The target is a bacterial nitrogen regulatory protein.

Target sequence: MFPEGFIDPQRILCGVEISSKKRSLEMLGGLFAATDSGLSQDMVFDALLQRERLGSTGLGRGIALPHARMAQIKRAVGAFIQTTQGVDFDAIDNQPVDLAFAMLVPEEATEEHLQLLSKLASLFGDKTFCDRLRQCRSPDEVIELIQQPSPEPSQQ

Starting minibinder sequence: QSEEEAETASAMLRFFDEVVLFDGHRGTWYMILVDLYEIAVRRGYDKLAEKLLRYYRRFRRAFRELGPDGDEDEPFFDEEPFRRFRRWLLRQQ

Predicted structure:
Amino acid sequence: MFPEGFIDPQRILCGVEISSKKRSLEMLGGLFAATDSGLSQDMVFDALLQRERLGSTGLGRGIALPHARMAQIKRAVGAFIQTTQGVDFDAIDNQPVDLAFAMLVPEEATEEHLQLLSKLASLFGDKTFCDRLRQCRSPDEVIELIQQPSPEPSQQ
Amino acid sequence: QSEEEAETASAMLRFFDEVVLFDGHRGTWYMILVDLYEIAVRRGYDKLAEKLLRYYRRFRRAFRELGPDGDEDEPFFDEEPFRRFRRWLLRQQ
Repeated sequence: MFPEGFIDPQRILCGVEISSKKRSLEMLGGLFAATDSGLSQDMVFDALLQRERLGSTGLGRGIALPHARMAQIKRAVGAFIQTTQGVDFDAIDNQPVDLAFAMLVPEEATEEHLQLLSKLASLFGDKTFCDRLRQCRSPDEVIELIQQPSPEPSQQ
Repeated sequence: QSEEEAETASAMLRFFDEVVLFDGHRGTWYMILVDLYEIAVRRGYDKLAEKLLRYYRRFRRAFRELGPDGDEDEPFFDEEPFRRFRRWLLRQQ
């Protein structure tokens, strides 16, 4: 389960046309700023980019988990974009990314930060779940899928 | 500072035991080392930061040499450096 307010349809976009990692992080920055008047797009973009420069958050198989710690953040928040074409994220497997789930956490968070990243990585490590996400056409569909109970055991 | 560094290492150890070794998603390991490095640098834990940076470089190189998916007939990467790092964390307690 994710914290209260972590998932918000106002921070989800499906089928966006973006051609670069920079534009992806800028768009994600805008999504966070849209629901928090204490944030600006540039402020969030800079934070996401600074973390990204330490080492790509492209985990492979089309997934990226951009994230940053920010003093302005009082509770963890997430944003999600699904792109129509893959974007070069310098991912560990050199494959383009079309699913990006971004996370902002309070600057003092340590264990919560790691636990949330672990939950996201586990969720997005499920190929069937990611394939269903790629079929979503609206934020409500994405939220419904993310908030579903654990899927049935895999078929034999 | 030494006490705080030990507490941070203990939190990292719990995370590795509960998530990294259990979950098995190898793609998250190098990303988490970067996050741990950032935390160590921000808190001034120079020895921890230096060790984390060395392990990050080893894991990143291993991913690039072995490819994105090594769980078929070819291991994704050698876990021994990771287990050695975990043992080092234990000694910080």

All structures and binding changes described here are computational predictions, not experimental observations.

What does Y30I do in binder helix 2, where tyrosine hydrogen-bonds to the backbone of target S56 and rests against target I92?

Result: Predicted affinity is higher, and this design becomes the parent, the basis for further replacements. I30 loses the hydrogen bond but still meets target I92, suggesting that a compact hydrophobic side chain is enough here.

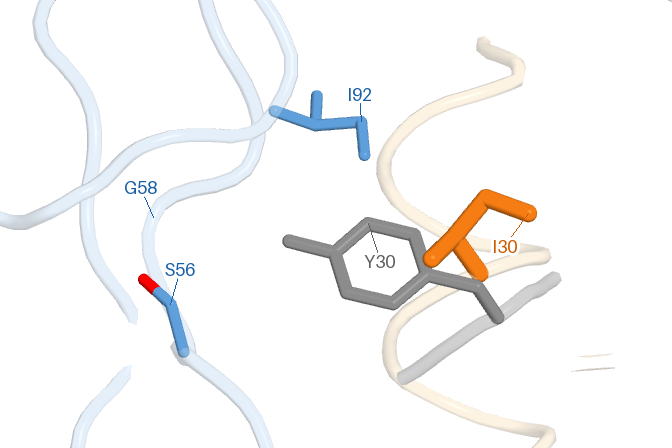
Y30I beside target S56, G58 and I92, with the old side chain gray, the new one orange and target residues blue. In every panel, a dashed line is a polar contact in that particular model; the text follows the consensus of the predictions, so the two can differ.

What if D23V in helix 1 joins V34E and D35S in helix 2? D23 grazes target A121 and S122, V34 contacts target R51 and L54, and D35 salt-bridges to target R51 and hydrogen-bonds to target H67.

Result: The variant scores far below the parent, with no reliable binding pose. Losing aspartate's charge pairing, or placing a charge against target L54, could be responsible.

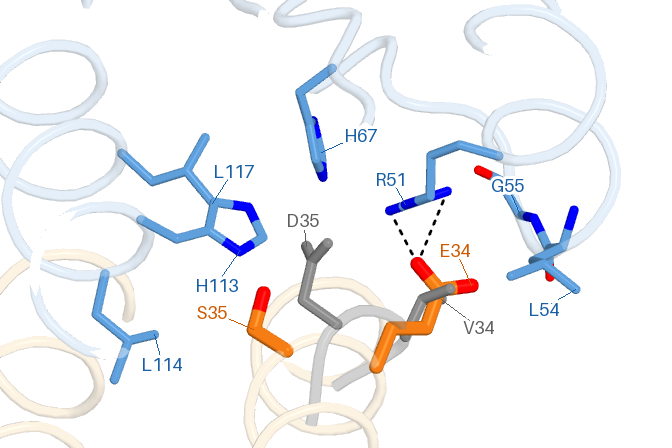
D35S and V34E near target R51, L54 and H67.

How do F15W and F22L in helix 1 fare alongside I30L and, in helix 3, R64P? F15 touches target L114, F22 has no stable partner, and I30 meets target I92. R64 salt-bridges to target D90 and hydrogen-bonds to its backbone and to target N94.

Result: This design ranks lower. W15 adds target Q115 and S118, L22 reaches target S122, and L30 keeps target I92. Proline loses R64's polar bonds and may distort the helix, possibly outweighing the added packing.

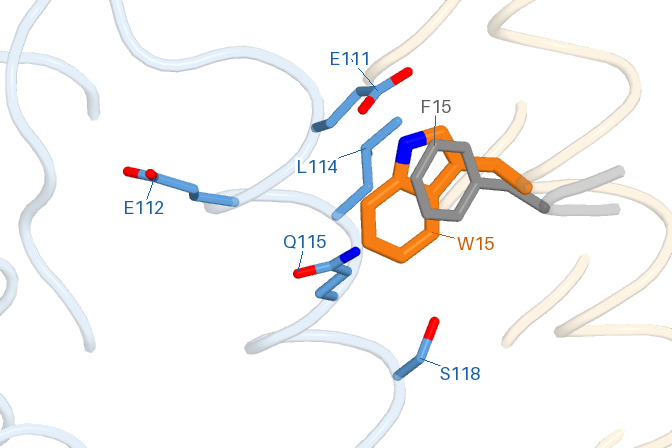
F15W beside target L114, Q115 and S118.

What follows from V19A, F22L, G27Y and Y56G, spread over helices 1 to 3? V19 lightly touches target S118, G27 skims target L59 and I92, Y56 brushes target L54 through S56, and F22 makes no lasting contact.

Result: Predicted affinity is much lower, and the binder cannot be placed reliably. Such light contacts explain little, though glycine might destabilize helix 3.

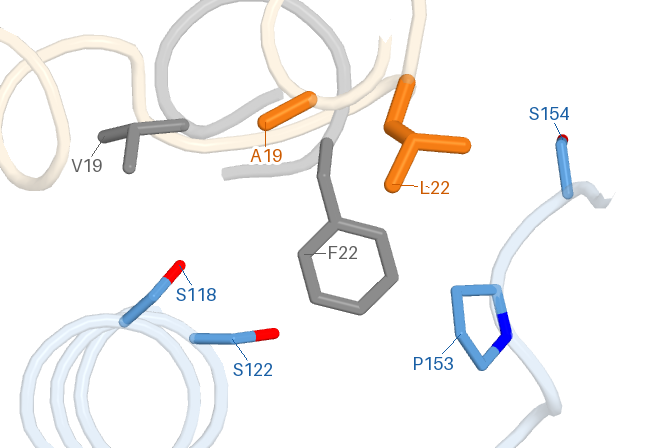
F22L and V19A overlaid on the parent's pose, near target S118 and S122.

What happens when F15Q alone puts a polar side chain where phenylalanine leans on target L114?

Result: The replacement is predicted to be tolerated, ranking about level with the parent, which stays. Q15 contacts target E111 instead, so the aromatic ring appears dispensable.

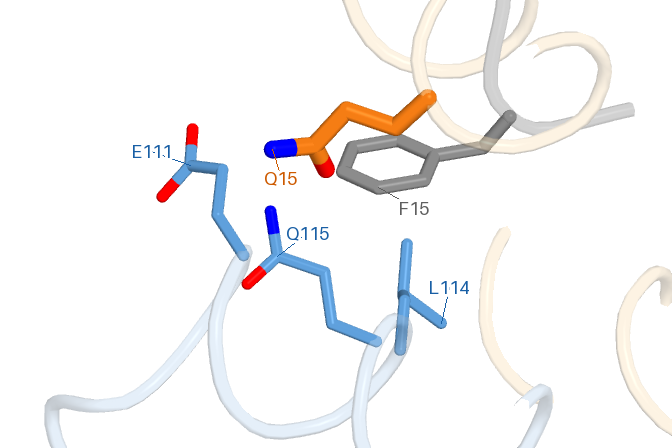
F15Q with target E111, L114 and Q115.

How does D23E combine with M31L, I32L and R42I in helix 2? M31 nestles against target T57, L59, L65 and H67, its backbone hydrogen-bonding to target R51. R42 salt-bridges to target E107 but lies against positive target R69. D23 and I32 make only glancing contact.

Result: The step is predicted to be severely damaging, leaving no dependable pose. Altered packing at position 31 or the loss of R42's salt bridge may contribute, but neither is tested alone.

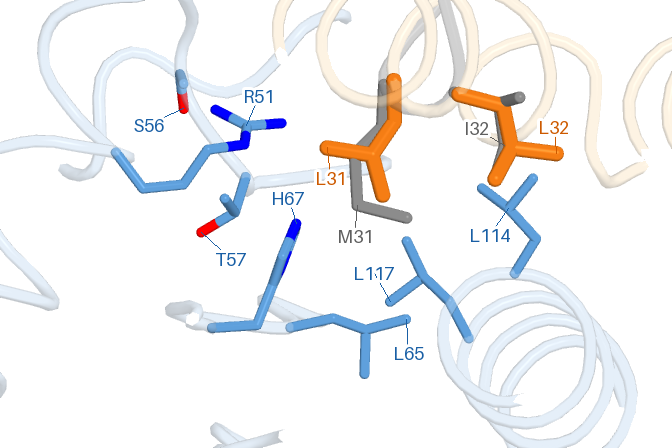
M31L and I32L near target T57, L65, H67 and L114.

What about F15L, H25N, G27R and I30V together? F15 contacts target L114, loop residue H25 contacts target L59, G27 skims target L59 and I92, and I30 rests on target I92.

Result: The design ranks higher, and all four replacements carry forward. L15 and V30 keep their partners, while N25 only grazes target A121 and S122. R27 hydrogen-bonds to the backbone of target L59, lies against target I92 and salt-bridges to target D93. Binder D71 also gains a salt bridge to target R61. These links plausibly outweigh R27's closeness to that same positive residue.

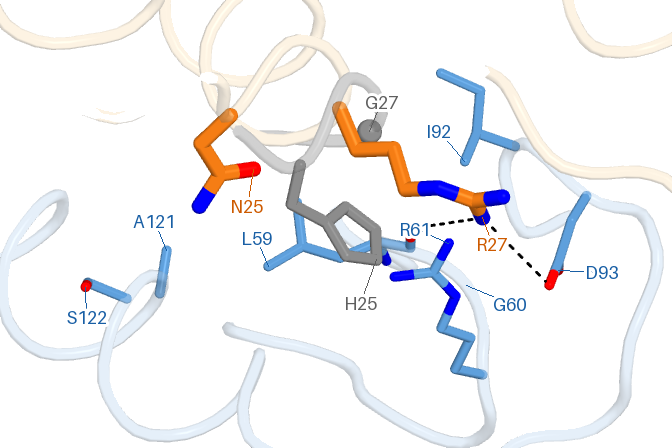
G27R and H25N among target L59, R61, I92, D93 and A121.

What does R27L do, exchanging the arginine that bonds to target L59 and D93 for a hydrophobic side chain?

Result: It scores below the parent. Leucine retains only target I92, and binder D71 and E72 lose their salt bridges to target R61. This isolated replacement suggests that packing cannot substitute for arginine's polar bonds.

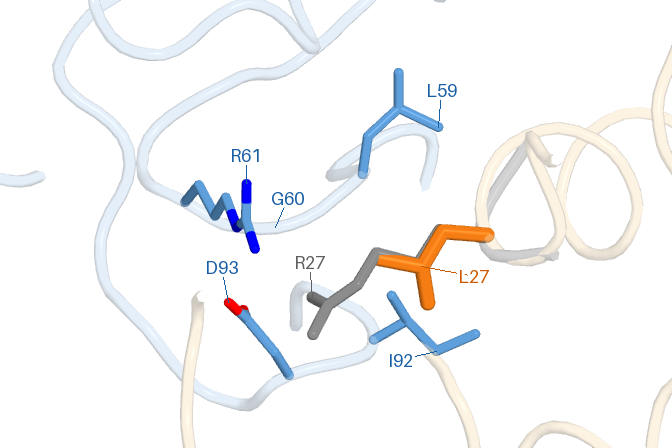
R27L beside target L59, R61, I92 and D93.

Where do R27D, V34F, E38Q and R64N lead? R27 pairs with target D93, V34 touches target R51, L54 and G55, E38 in helix 2 touches target L54, and R64 bonds to target D90 and N94.

Result: The variant ranks far lower, and its placement is uncertain. Aspartate may repel target D93, and phenylalanine may crowd the space that valine fills.

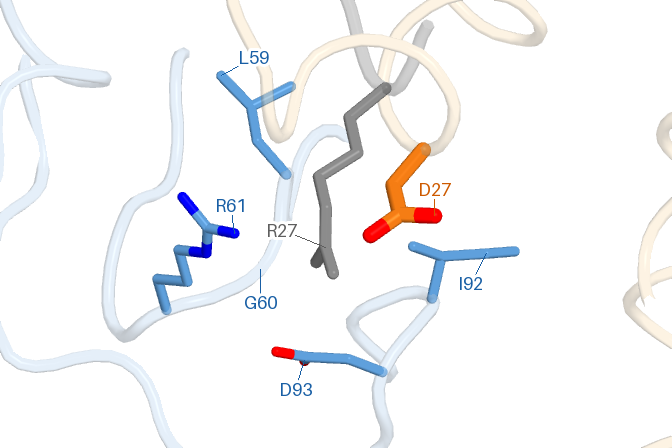
R27D near target R61, I92 and D93.

What comes of R27Q with F63M in helix 3 and the loop replacements D69H and E72K? R27 and E72 salt-bridge to target D93 and R61 respectively, F63 contacts target I92, and D69 has no regular partner.

Result: Predicted affinity is lower. Q27 and M63 still touch target I92, but H69 and K72 make no steady contact. The lost charge pairs are a likely cause, consistent with R27L.

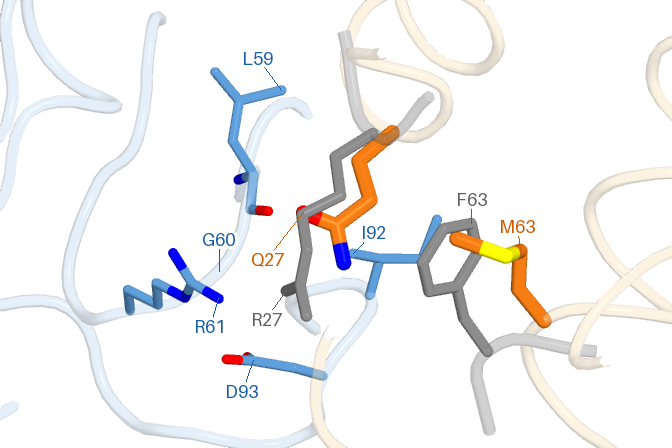
R27Q and F63M around target R61, I92 and D93.

How does the parent respond to E4R, T28A and M31I? E4 in helix 1 lies off the interface. In helix 2, T28 touches target A121, while M31 spans target T57, L59, L65, H67 and L117.

Result: The variant scores above the parent and replaces it. R4 stays unengaged and A28 makes only light contact. I31 keeps target T57 and L59 and the backbone hydrogen bond to target R51. Binder N25 now hydrogen-bonds to the backbone of target A121, while R27 and I39 gain packing against target L59 and T110 respectively. Shorter side chains may let helix 2 settle better, though no single replacement can take the credit.

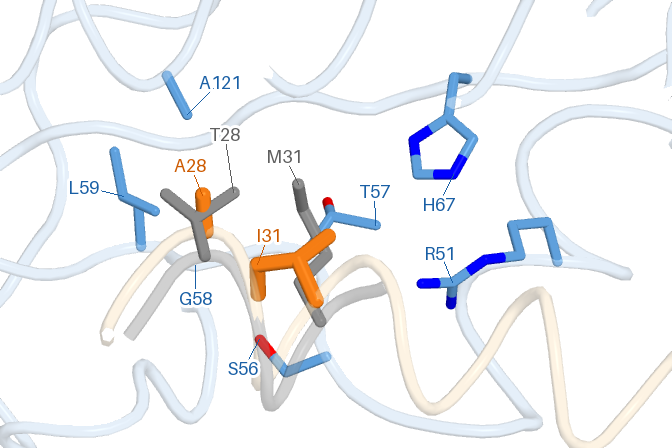
M31I and T28A with target R51, T57, L59 and A121.

What is the effect of V19S, L36V and D71Y? V19 brushes target S118, L36 in helix 2 presses on target L114, and loop residue D71 salt-bridges to target R61.

Result: Predicted affinity is much lower. S19 loses contact, V36 scarcely reaches target L114, and Y71 lies against target R61 without pairing charges. R27's bridge to target D93 also disappears. Weaker packing and electrostatics may share the blame.

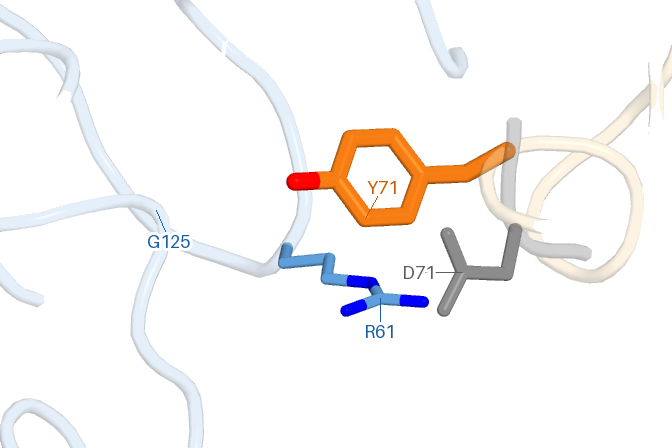
D71Y near target R61 and G125.

What does E3F change near the start of helix 1, where glutamate has no lasting target contact?

Result: The design ranks about the same and is not kept. F3 also finds no partner, which probably explains the neutral outcome.

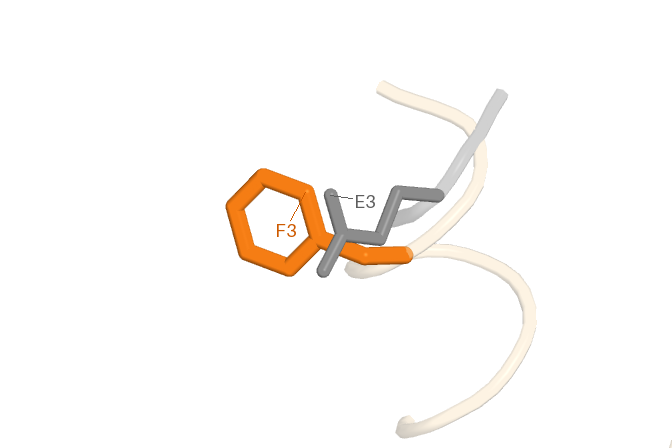
E3F, with no target residue close enough to draw.

And if E3F comes with D23Q and L53E? D23 grazes target S118, while neither E3 nor L53 in helix 3 steadily engages the target.

Result: The step is predicted to be tolerated, without a gain, so the parent stays. F3 and E53 remain off the interface. Q23 hydrogen-bonds to target S118, perhaps adding little because water can satisfy the same groups.

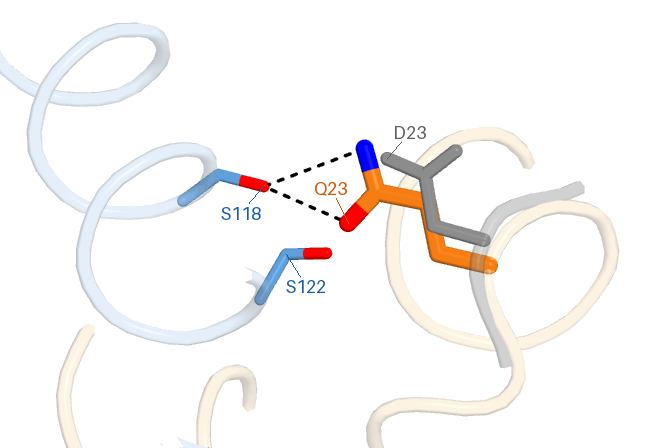
D23Q beside target S118 and S122.

How do A28M, D35T, R42W and the loop replacement P68S fare? A28 skims target L59 and A121, D35 bonds to target R51 and H67, R42 sits near target R69, and P68 brushes target Q95.

Result: The variant scores far below the parent, without a trustworthy pose. As with D35S, losing the charge at position 35 is a plausible cause, although the bulkier M28 and W42 could also interfere.

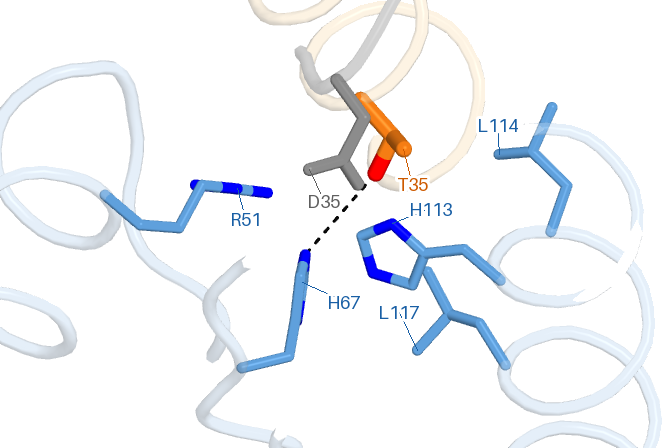
D35T among target R51, H67 and L114.

The best design overall comes from the E4R, T28A and M31I step and also carries F15L, H25N, G27R and Y30V. It ranks far higher than the start, and its interface is predicted with confidence.

Final sequence: QSEREAETASAMLRLFDEVVLFDGNRRAWVIILVDLYEIAVRRGYDKLAEKLLRYYRRFRRAFRELGPDGDEDEPFFDEEPFRRFRRWLLRQQ

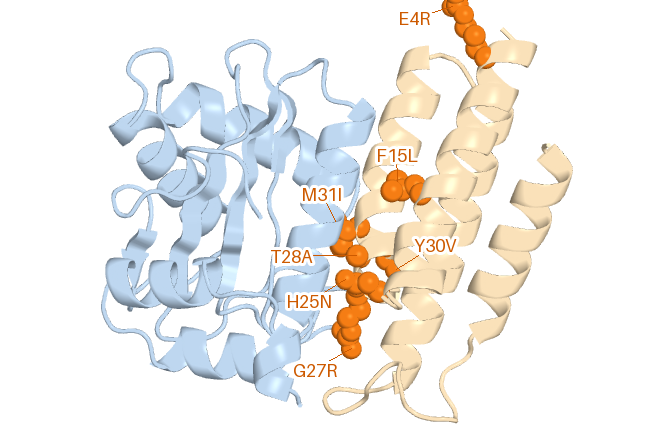
The final complex, with the target pale blue, the binder pale orange and side chains that differ from the start as orange spheres.

The predictions favor an interface built on binder helix 2. Single replacements support arginine at 27, reaching target D93 and the L59 backbone, and a compact hydrophobic residue at 30 against target I92. Combined replacements point less directly to alanine at 28, isoleucine at 31 against target T57 and L59, valine at 34 against target L54, aspartate at 35 for target R51 and H67, and leucine at 36 against target L114.

Around that helix, the favored design pairs acidic D71 and E72 with target R61, N25 with the backbone of target A121, R60 with target D90, and F63 with target I92. Binder positions 3, 15 and 23 appear more forgiving. The predictions argue against removing R27 and, more tentatively, against stripping the acids at 35, 71 and 72, adding charge or bulk at 34, or putting glycine or proline into helix 3.